# A minibinder against a Methanospirillum ACT domain protein

The target was a regulator of amino acid metabolism from Methanospirillum, an ACT domain protein, and the sequence shown may be one domain of it.

Target sequence: MWSAILSGFSDSPSQGRVVRFLLENGFGVNEEGRICCNSIPIASTQIGQRVGVDRRVVDTTAKRILDSQYRDIFLSMRATPDVTLIADKLSLSVITILPDDATRTGIVDACIHVLSSHGIGIRQLFVTDPHLSEDPRLVIITESVIPAQVIEDLRALPVVRRLIL

Starting minibinder: GSRRRRARKAFLEAIVEVLEAFRRLSDKSADDAFAAVHDLLKKLEKVADDGDVTSDGDGDFSFVYDDVVYDFSFSRDSNGNAVLTITIFNR

Predicted structure:
């Protein structure tokens, strides 16, 4: 989905940078053509400064989104906190999984089964594509430190190519 | 389980101890956290099949134990806080 959205802006690298920024941060567009974070309008000049483009590129991109098949996606976009970088301060653990074949079904199910079998609670779980490439990762934030047996059981799963702690 | 499975589990338990020691020290000093973890990893090197230890606080470690690679990466975030990342995969 995200790579398909970005390919729709491949004719303009600068507009593509704006769209990528919106997707990475959970920013949307309102009906007035303004970029928003959780219904709060964000000035186009600030977006432009952050992304490295002229504010008019930001405005044009927002209007193009509203006139596109992606209108409803960006009208409904919401930001949620990604607690990965603060997990340590919250006494949470972060596990990142690079699947062997991201196109297969059942990857999340297999990983969650290992965790639930050991009574490990999950605070947050998401698939991330930090460069919006064809290389998605499964990120799991757990309620507690995971024991060595959980690490081994996750590593041994056929669906897991790399386990990052 | 098998003897190799028990040995790998014990090695992984030592890895978890390294992570916990790092977390405890990194709140106080990134350099102290790196130094303490380097000392612990040198002790673990004796049980690894093939280990490579690079010097100073920015050095990365790579251990191979029972055909599993354990890559330790030390870095700093944008605020200067110590970050330890462990990547685990089959060789």
């Amino acid at each position: 989905m995200w790579s398909a959205i970005l390919s729709g802006f491949s004719d303009s690298p600068s507009q593509g940078r704006v769209v990528r920024f919106l997707l990475e941060n959970g920013f949307g567009v309102n009906e007035e053509g303004r970029i928003c974070c959780n219904s709060i309008p964000i000035a186009s000049t600030q977006i432009g400064q952050r992304v490295g483009v002229d504010r008019r590129v930001v405005d044009t991109t927002a209007k193009r989104i509203l006139d596109s098949q992606y209108r409803d996606i960006f009208l409904s976009m919401r930001a949620t906190p990604d607690v990965t970088l603060i997990a340590d301060k919250l006494s949470l653990s972060v596990i990142t999984i690079l699947p062997d074949d991201a196109t297969r079904t059942g990857i999340v199910d297999a990983c969650i089964h290992v965790l639930s079998s050991h009574g490990i609670g999950i605070r947050q779980l998401f698939v991330t594509d930090p460069h919006l490439s064809e290389d998605p990762r499964l990120v799991i934030i757990t309620e507690s430190v995971i024991p060595a047996q959980v690490i081994e059981d996750l590593r041994a799963l056929p669906v897991v190519r790399r386990l990052i702690l | 389980g098998s003897r190799r499975r028990r040995a790998r589990k014990a090695f992984l338990e030592a890895i978890v101890e390294v992570l916990e020691a790092f977390r405890r020290l990194s709140d106080k000093s990134a350099d102290d956290a790196f130094a303490a973890v380097h000392d612990l990893l040198k002790k673990l090197e004796k049980v690894a099949d093939d280990g490579d230890v690079t010097s100073d606080g920015d050095g990365d470690f790579s251990f191979v134990y029972d055909d599993v690679v354990y890559d330790f990466s030390f870095s700093r975030d944008s605020n200067g806080n110590a970050v330890l990342t462990i990547t685990i995969f089959n060789r």

All structures and binding outcomes here were computed, and none was measured.

## The binder's third strand

The first variant put tyrosine in place of the binder's Phe89, and predicted affinity was essentially unchanged. Both rings rested against the target's Arg162, and the added hydroxyl found no steady partner. The starting design remained the baseline.

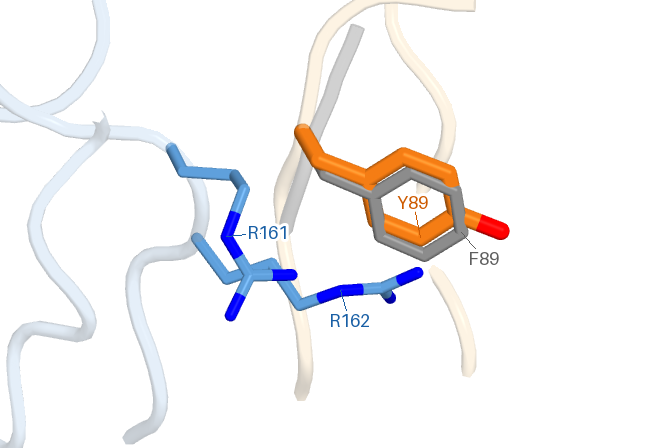
Tyrosine in place of binder Phe89 near target Arg161 and Arg162, with the old side chain gray, the new one orange and target residues blue. Here and below, any dashes link polar atoms that lie close in one sampled model; the discussion ignores those that don't recur across predictions.

Tryptophan in place of Asn81, on the same binder strand, was favored by the calculation. Neither side chain made a lasting contact with the target, so the contacts did not explain the gain. The variant became the baseline.

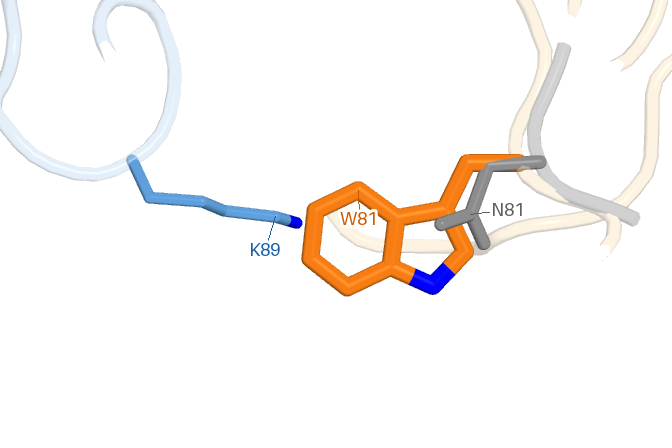
Tryptophan in place of binder Asn81, shown with target Lys89.

With valine in place of the binder's Ile86, predicted affinity stayed level. The backbone hydrogen bond to the target's Leu165 persisted, and valine also packed against that leucine. Both side chains are β-branched and suit a strand, which may be why either supported the pairing. Isoleucine was retained.

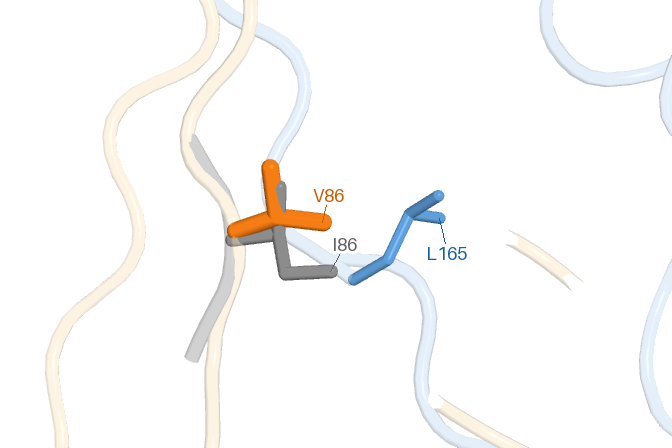
Valine in place of binder Ile86, beside target Leu165.

The next variant carried proline in place of the binder's loop residue Ser26 and leucine in place of Trp81. By the model, it was about as likely to bind as the baseline, and it was set aside. Neither position touched the target steadily before or after. Unless the changes offset each other, position 81 did not specifically need an aromatic ring.

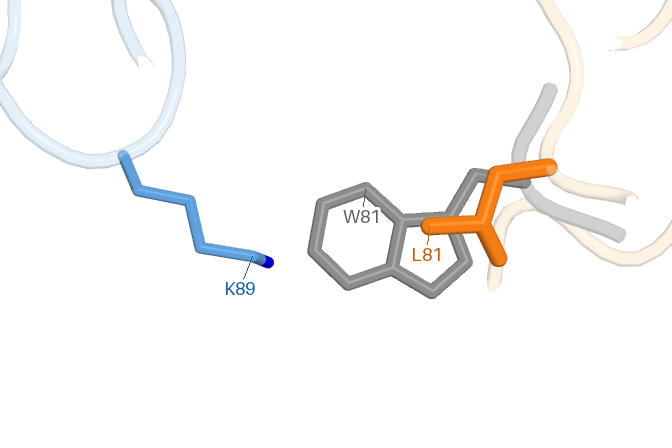
Leucine in place of binder Trp81, shown with target Lys89.

## Helix 1 and the adjacent strand

Glutamine in place of Arg23 in the binder's first helix, together with tyrosine in place of Leu84 in strand 3, was predicted to diminish binding. Like arginine in this baseline, glutamine hydrogen-bonded to the target's Ser93 and lay against Val145. Tyrosine, like leucine, only grazed the target's Leu165, while the binder's Leu19 gained contact with Val145. These contacts offered no clear cause. The lost charge or the larger ring might have been responsible, and both changes were dropped.

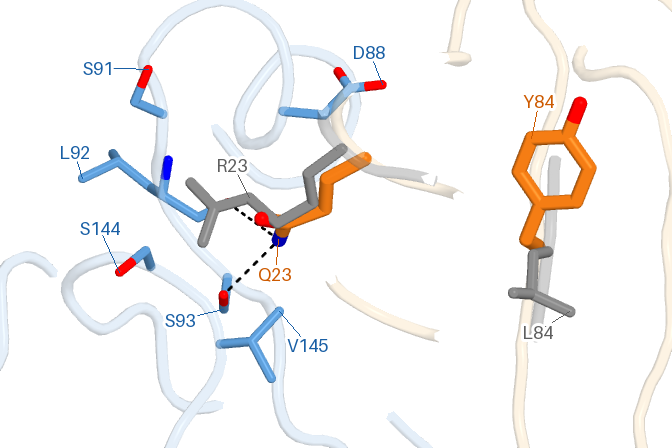
Glutamine in place of binder Arg23 and tyrosine in place of Leu84, with target Asp88, Ser91, Leu92, Ser93, Ser144 and Val145.

Methionine in place of the binder's Ile88 made little difference to predicted affinity. It preserved isoleucine's backbone hydrogen bond to the target's Leu163 and its packing against Arg155, Leu163 and Leu165, and it also reached Ile151. The extra reach may have been offset by the cost of ordering a more flexible side chain. The baseline stood.

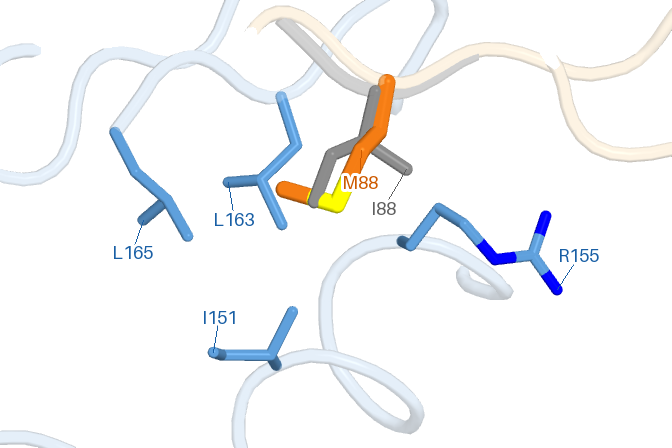
Methionine in place of binder Ile88, among target Ile151, Arg155, Leu163 and Leu165.

The calculation was indifferent to lysine in place of the binder's Arg23 combined with methionine in place of Asn90. Lysine kept the hydrogen bond to the target's Ser93 but lost contact with Val145. Methionine gave up asparagine's hydrogen bond to the target's Arg155 and only brushed that residue. Neither lost interaction appeared essential, and the variant was not carried forward.

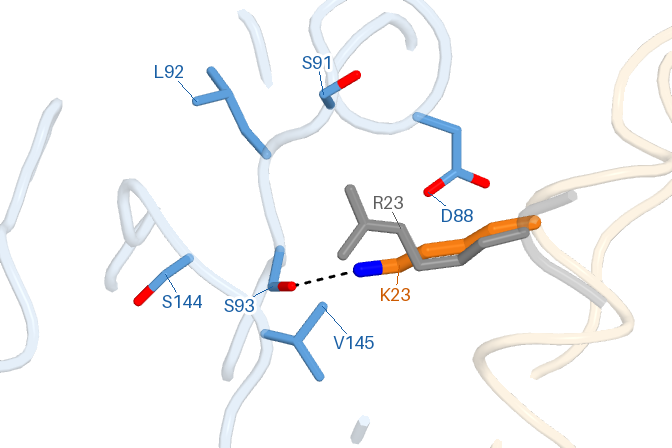
Lysine in place of binder Arg23, with target Asp88, Ser91, Leu92, Ser93, Ser144 and Val145.

Tyrosine in place of Glu13, in the binder's first helix, was neither favored nor disfavored by the calculation. Both side chains leaned on the target's Ala148, whose methyl group offers a ring little extra surface to cover. Glutamate stayed.

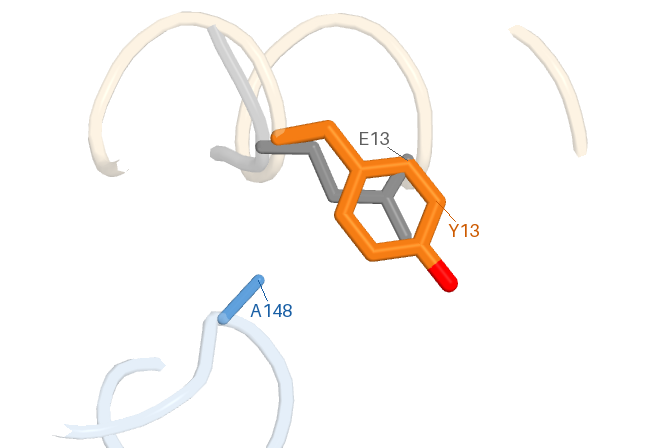
Tyrosine in place of binder Glu13, next to target Ala148.

Glycine in place of the binder's Glu20, paired with asparagine in place of Thr87, left predicted affinity about the same. Glycine lost glutamate's contact with the target's Val145. Asparagine packed against the target's Arg162 and Ile164, as threonine had, and added a hydrogen bond to Arg162. Elsewhere, the binder's Arg8 lost its salt bridge to the target's Glu152 but also its proximity to the like-charged Arg155. Gains and losses may have cancelled, and neither change was kept.

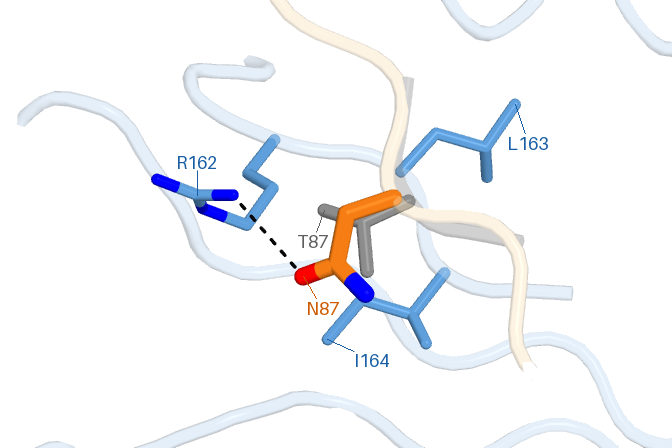
Asparagine in place of binder Thr87, facing target Arg162, Leu163 and Ile164.

Predicted affinity was higher with leucine in place of Val16 in the binder's first helix. Valine had touched the target's Ala148, and the longer leucine extended to Ile151 as well. It probably filled the nonpolar space between the helices better, and leucine also suits a helix better than valine does. The gain came despite the loss of the hydrogen bond from the binder's Arg23 to the target's Ser93. This variant, carrying Trp81 and Leu16, became the baseline.

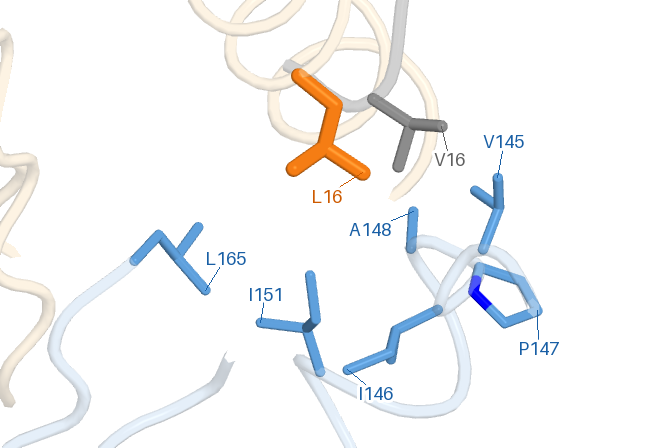
Leucine in place of binder Val16, with target Val145, Ile146, Pro147, Ala148, Ile151 and Leu165.

## The strand pairing and its flanking helices

Isoleucine in place of the binder's Thr87 had no appreciable effect on predicted binding. In this baseline threonine packed against the target's Arg162, and isoleucine added contact with Ile164. More nonpolar contact here was apparently not enough, so threonine remained.

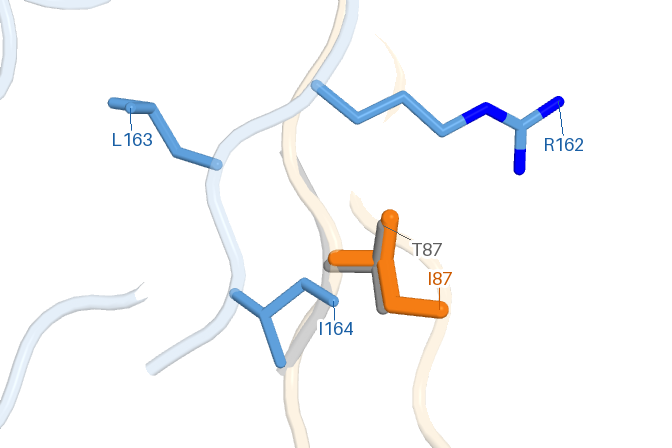
Isoleucine in place of binder Thr87, facing target Arg162, Leu163 and Ile164.

A variant with valine in place of the binder's Thr85 and tryptophan in place of Thr87 was much less likely to bind, by the model. Valine, like threonine, made only glancing contact with the target's Ile164 and Leu165. Tryptophan kept the contact with Arg162 and added Ile164, while the binder's Arg23 gained packing against the target's Asp88. These contacts did not account for the drop. Since isoleucine had reached the same residues without penalty, the bulk of tryptophan may have strained the strand pairing, but the loss of the Thr85 hydroxyl could not be excluded as the cause. Both changes were discarded.

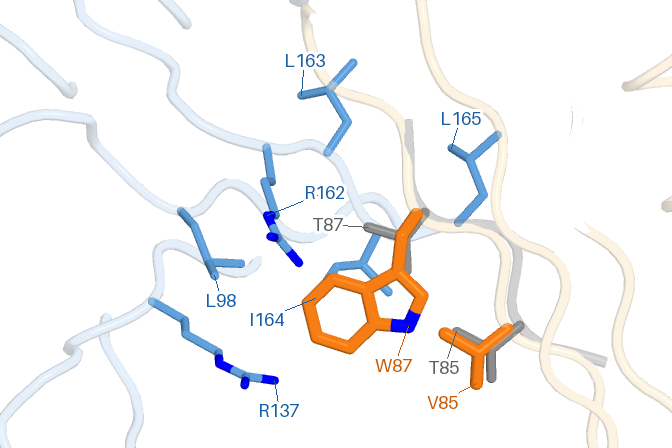
Tryptophan in place of binder Thr87 and valine in place of Thr85, with target Leu98, Arg137, Arg162, Leu163, Ile164 and Leu165.

Predicted affinity held steady with arginine in place of the binder's Phe89. The new side chain still lay against the target's Arg162, though it brought like charges together, and the binder's Trp81 gained contact with the target's Lys89. Arginines can stack on each other, which may explain why this position tolerated arginine as well as aromatic rings. Phenylalanine was retained.

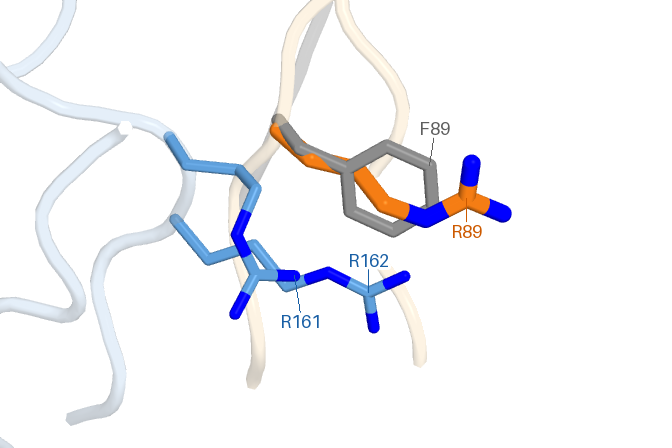
Arginine in place of binder Phe89, near target Arg161 and Arg162.

Lysine in place of the binder's Arg23, this time with valine in place of Ile86, was predicted neither to boost nor to diminish binding. Arginine had formed a salt bridge with the target's Asp88 in this baseline, whereas lysine scarcely reached it. Valine preserved the backbone hydrogen bond to the target's Leu165. The binder's Arg8 and Thr87 gained packing against the target's Glu152 and Ile164, respectively, perhaps compensating for the lost bridge. The baseline was unchanged.

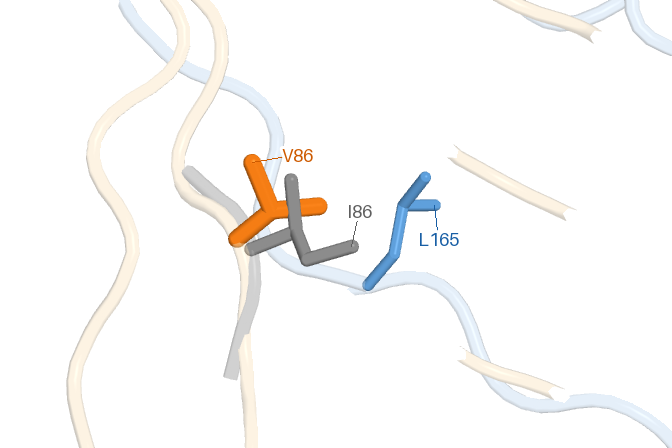
Valine in place of binder Ile86, shown against target Leu165.

Isoleucine in place of Lys9 in the binder's first helix, together with glutamate in place of Thr87, was predicted to boost binding. Lysine had only skimmed the target's Ala148 and Gln149, but isoleucine packed against both and against Glu152, as the binder's Arg8 now also did. Glutamate kept the contact with the target's Arg162, formed a salt bridge with it and reached Ile164. Closer helix packing and charge pairing were both plausible causes, and neither change was tested alone. Both were carried forward.

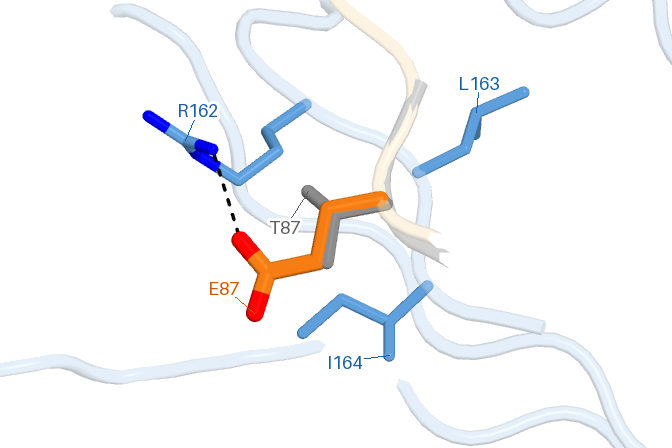
Glutamate in place of binder Thr87, facing target Arg162, Leu163 and Ile164.

## The resulting interface

The best design overall combined Ile9, Leu16, Trp81 and Glu87. Its predicted affinity was far higher than that of the starting design, and its interface was modelled with confidence.

Final minibinder: GSRRRRARIAFLEAILEVLEAFRRLSDKSADDAFAAVHDLLKKLEKVADDGDVTSDGDGDFSFVYDDVVYDFSFSRDSNGWAVLTIEIFNR

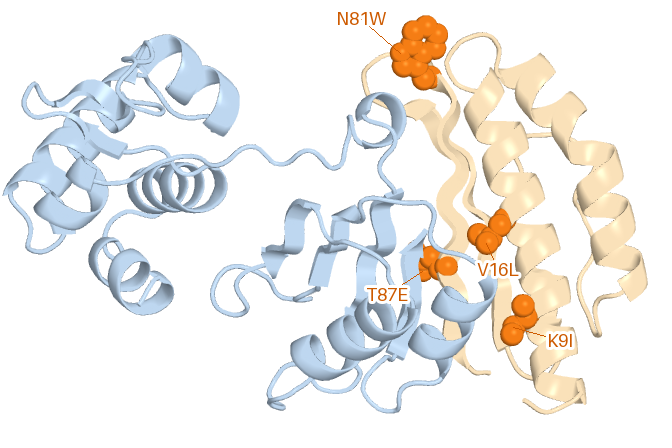
The whole final complex, with the target pale blue, the binder pale orange and the side chains that differ from the start as orange spheres.

The predictions favored a binder that pairs a strand with the target's terminal strand and lays a helix beside it. The backbones of binder positions 86 and 88 bonded to the target's Leu165 and Leu163. Isoleucine served at both, with valine tolerated at 86 and methionine at 88. On the helix, the best design set aliphatic residues at 9, 12 and 16 around the target's Ala148, with the latter two reaching Ile151, and Leu19 against the target's Leu165. Leucine at 16 had the clearest support, having been tested alone. Tryptophan at 81 was also favored alone, though without a steady contact to explain it.

Around this core, the favored design matched charges, pairing the binder's Glu87, Arg8 and Arg5 with the target's Arg162, Glu152 and Asp153, respectively. The binder's Arg23 changed partners between models, ending on the backbone of the target's Leu165, and lysine was tolerated there. Positions 13 and 89 accepted quite different side chains without predicted gain. The combinations to avoid, by the calculation, were glutamine at 23 with tyrosine at 84 and, above all, valine at 85 with tryptophan at 87.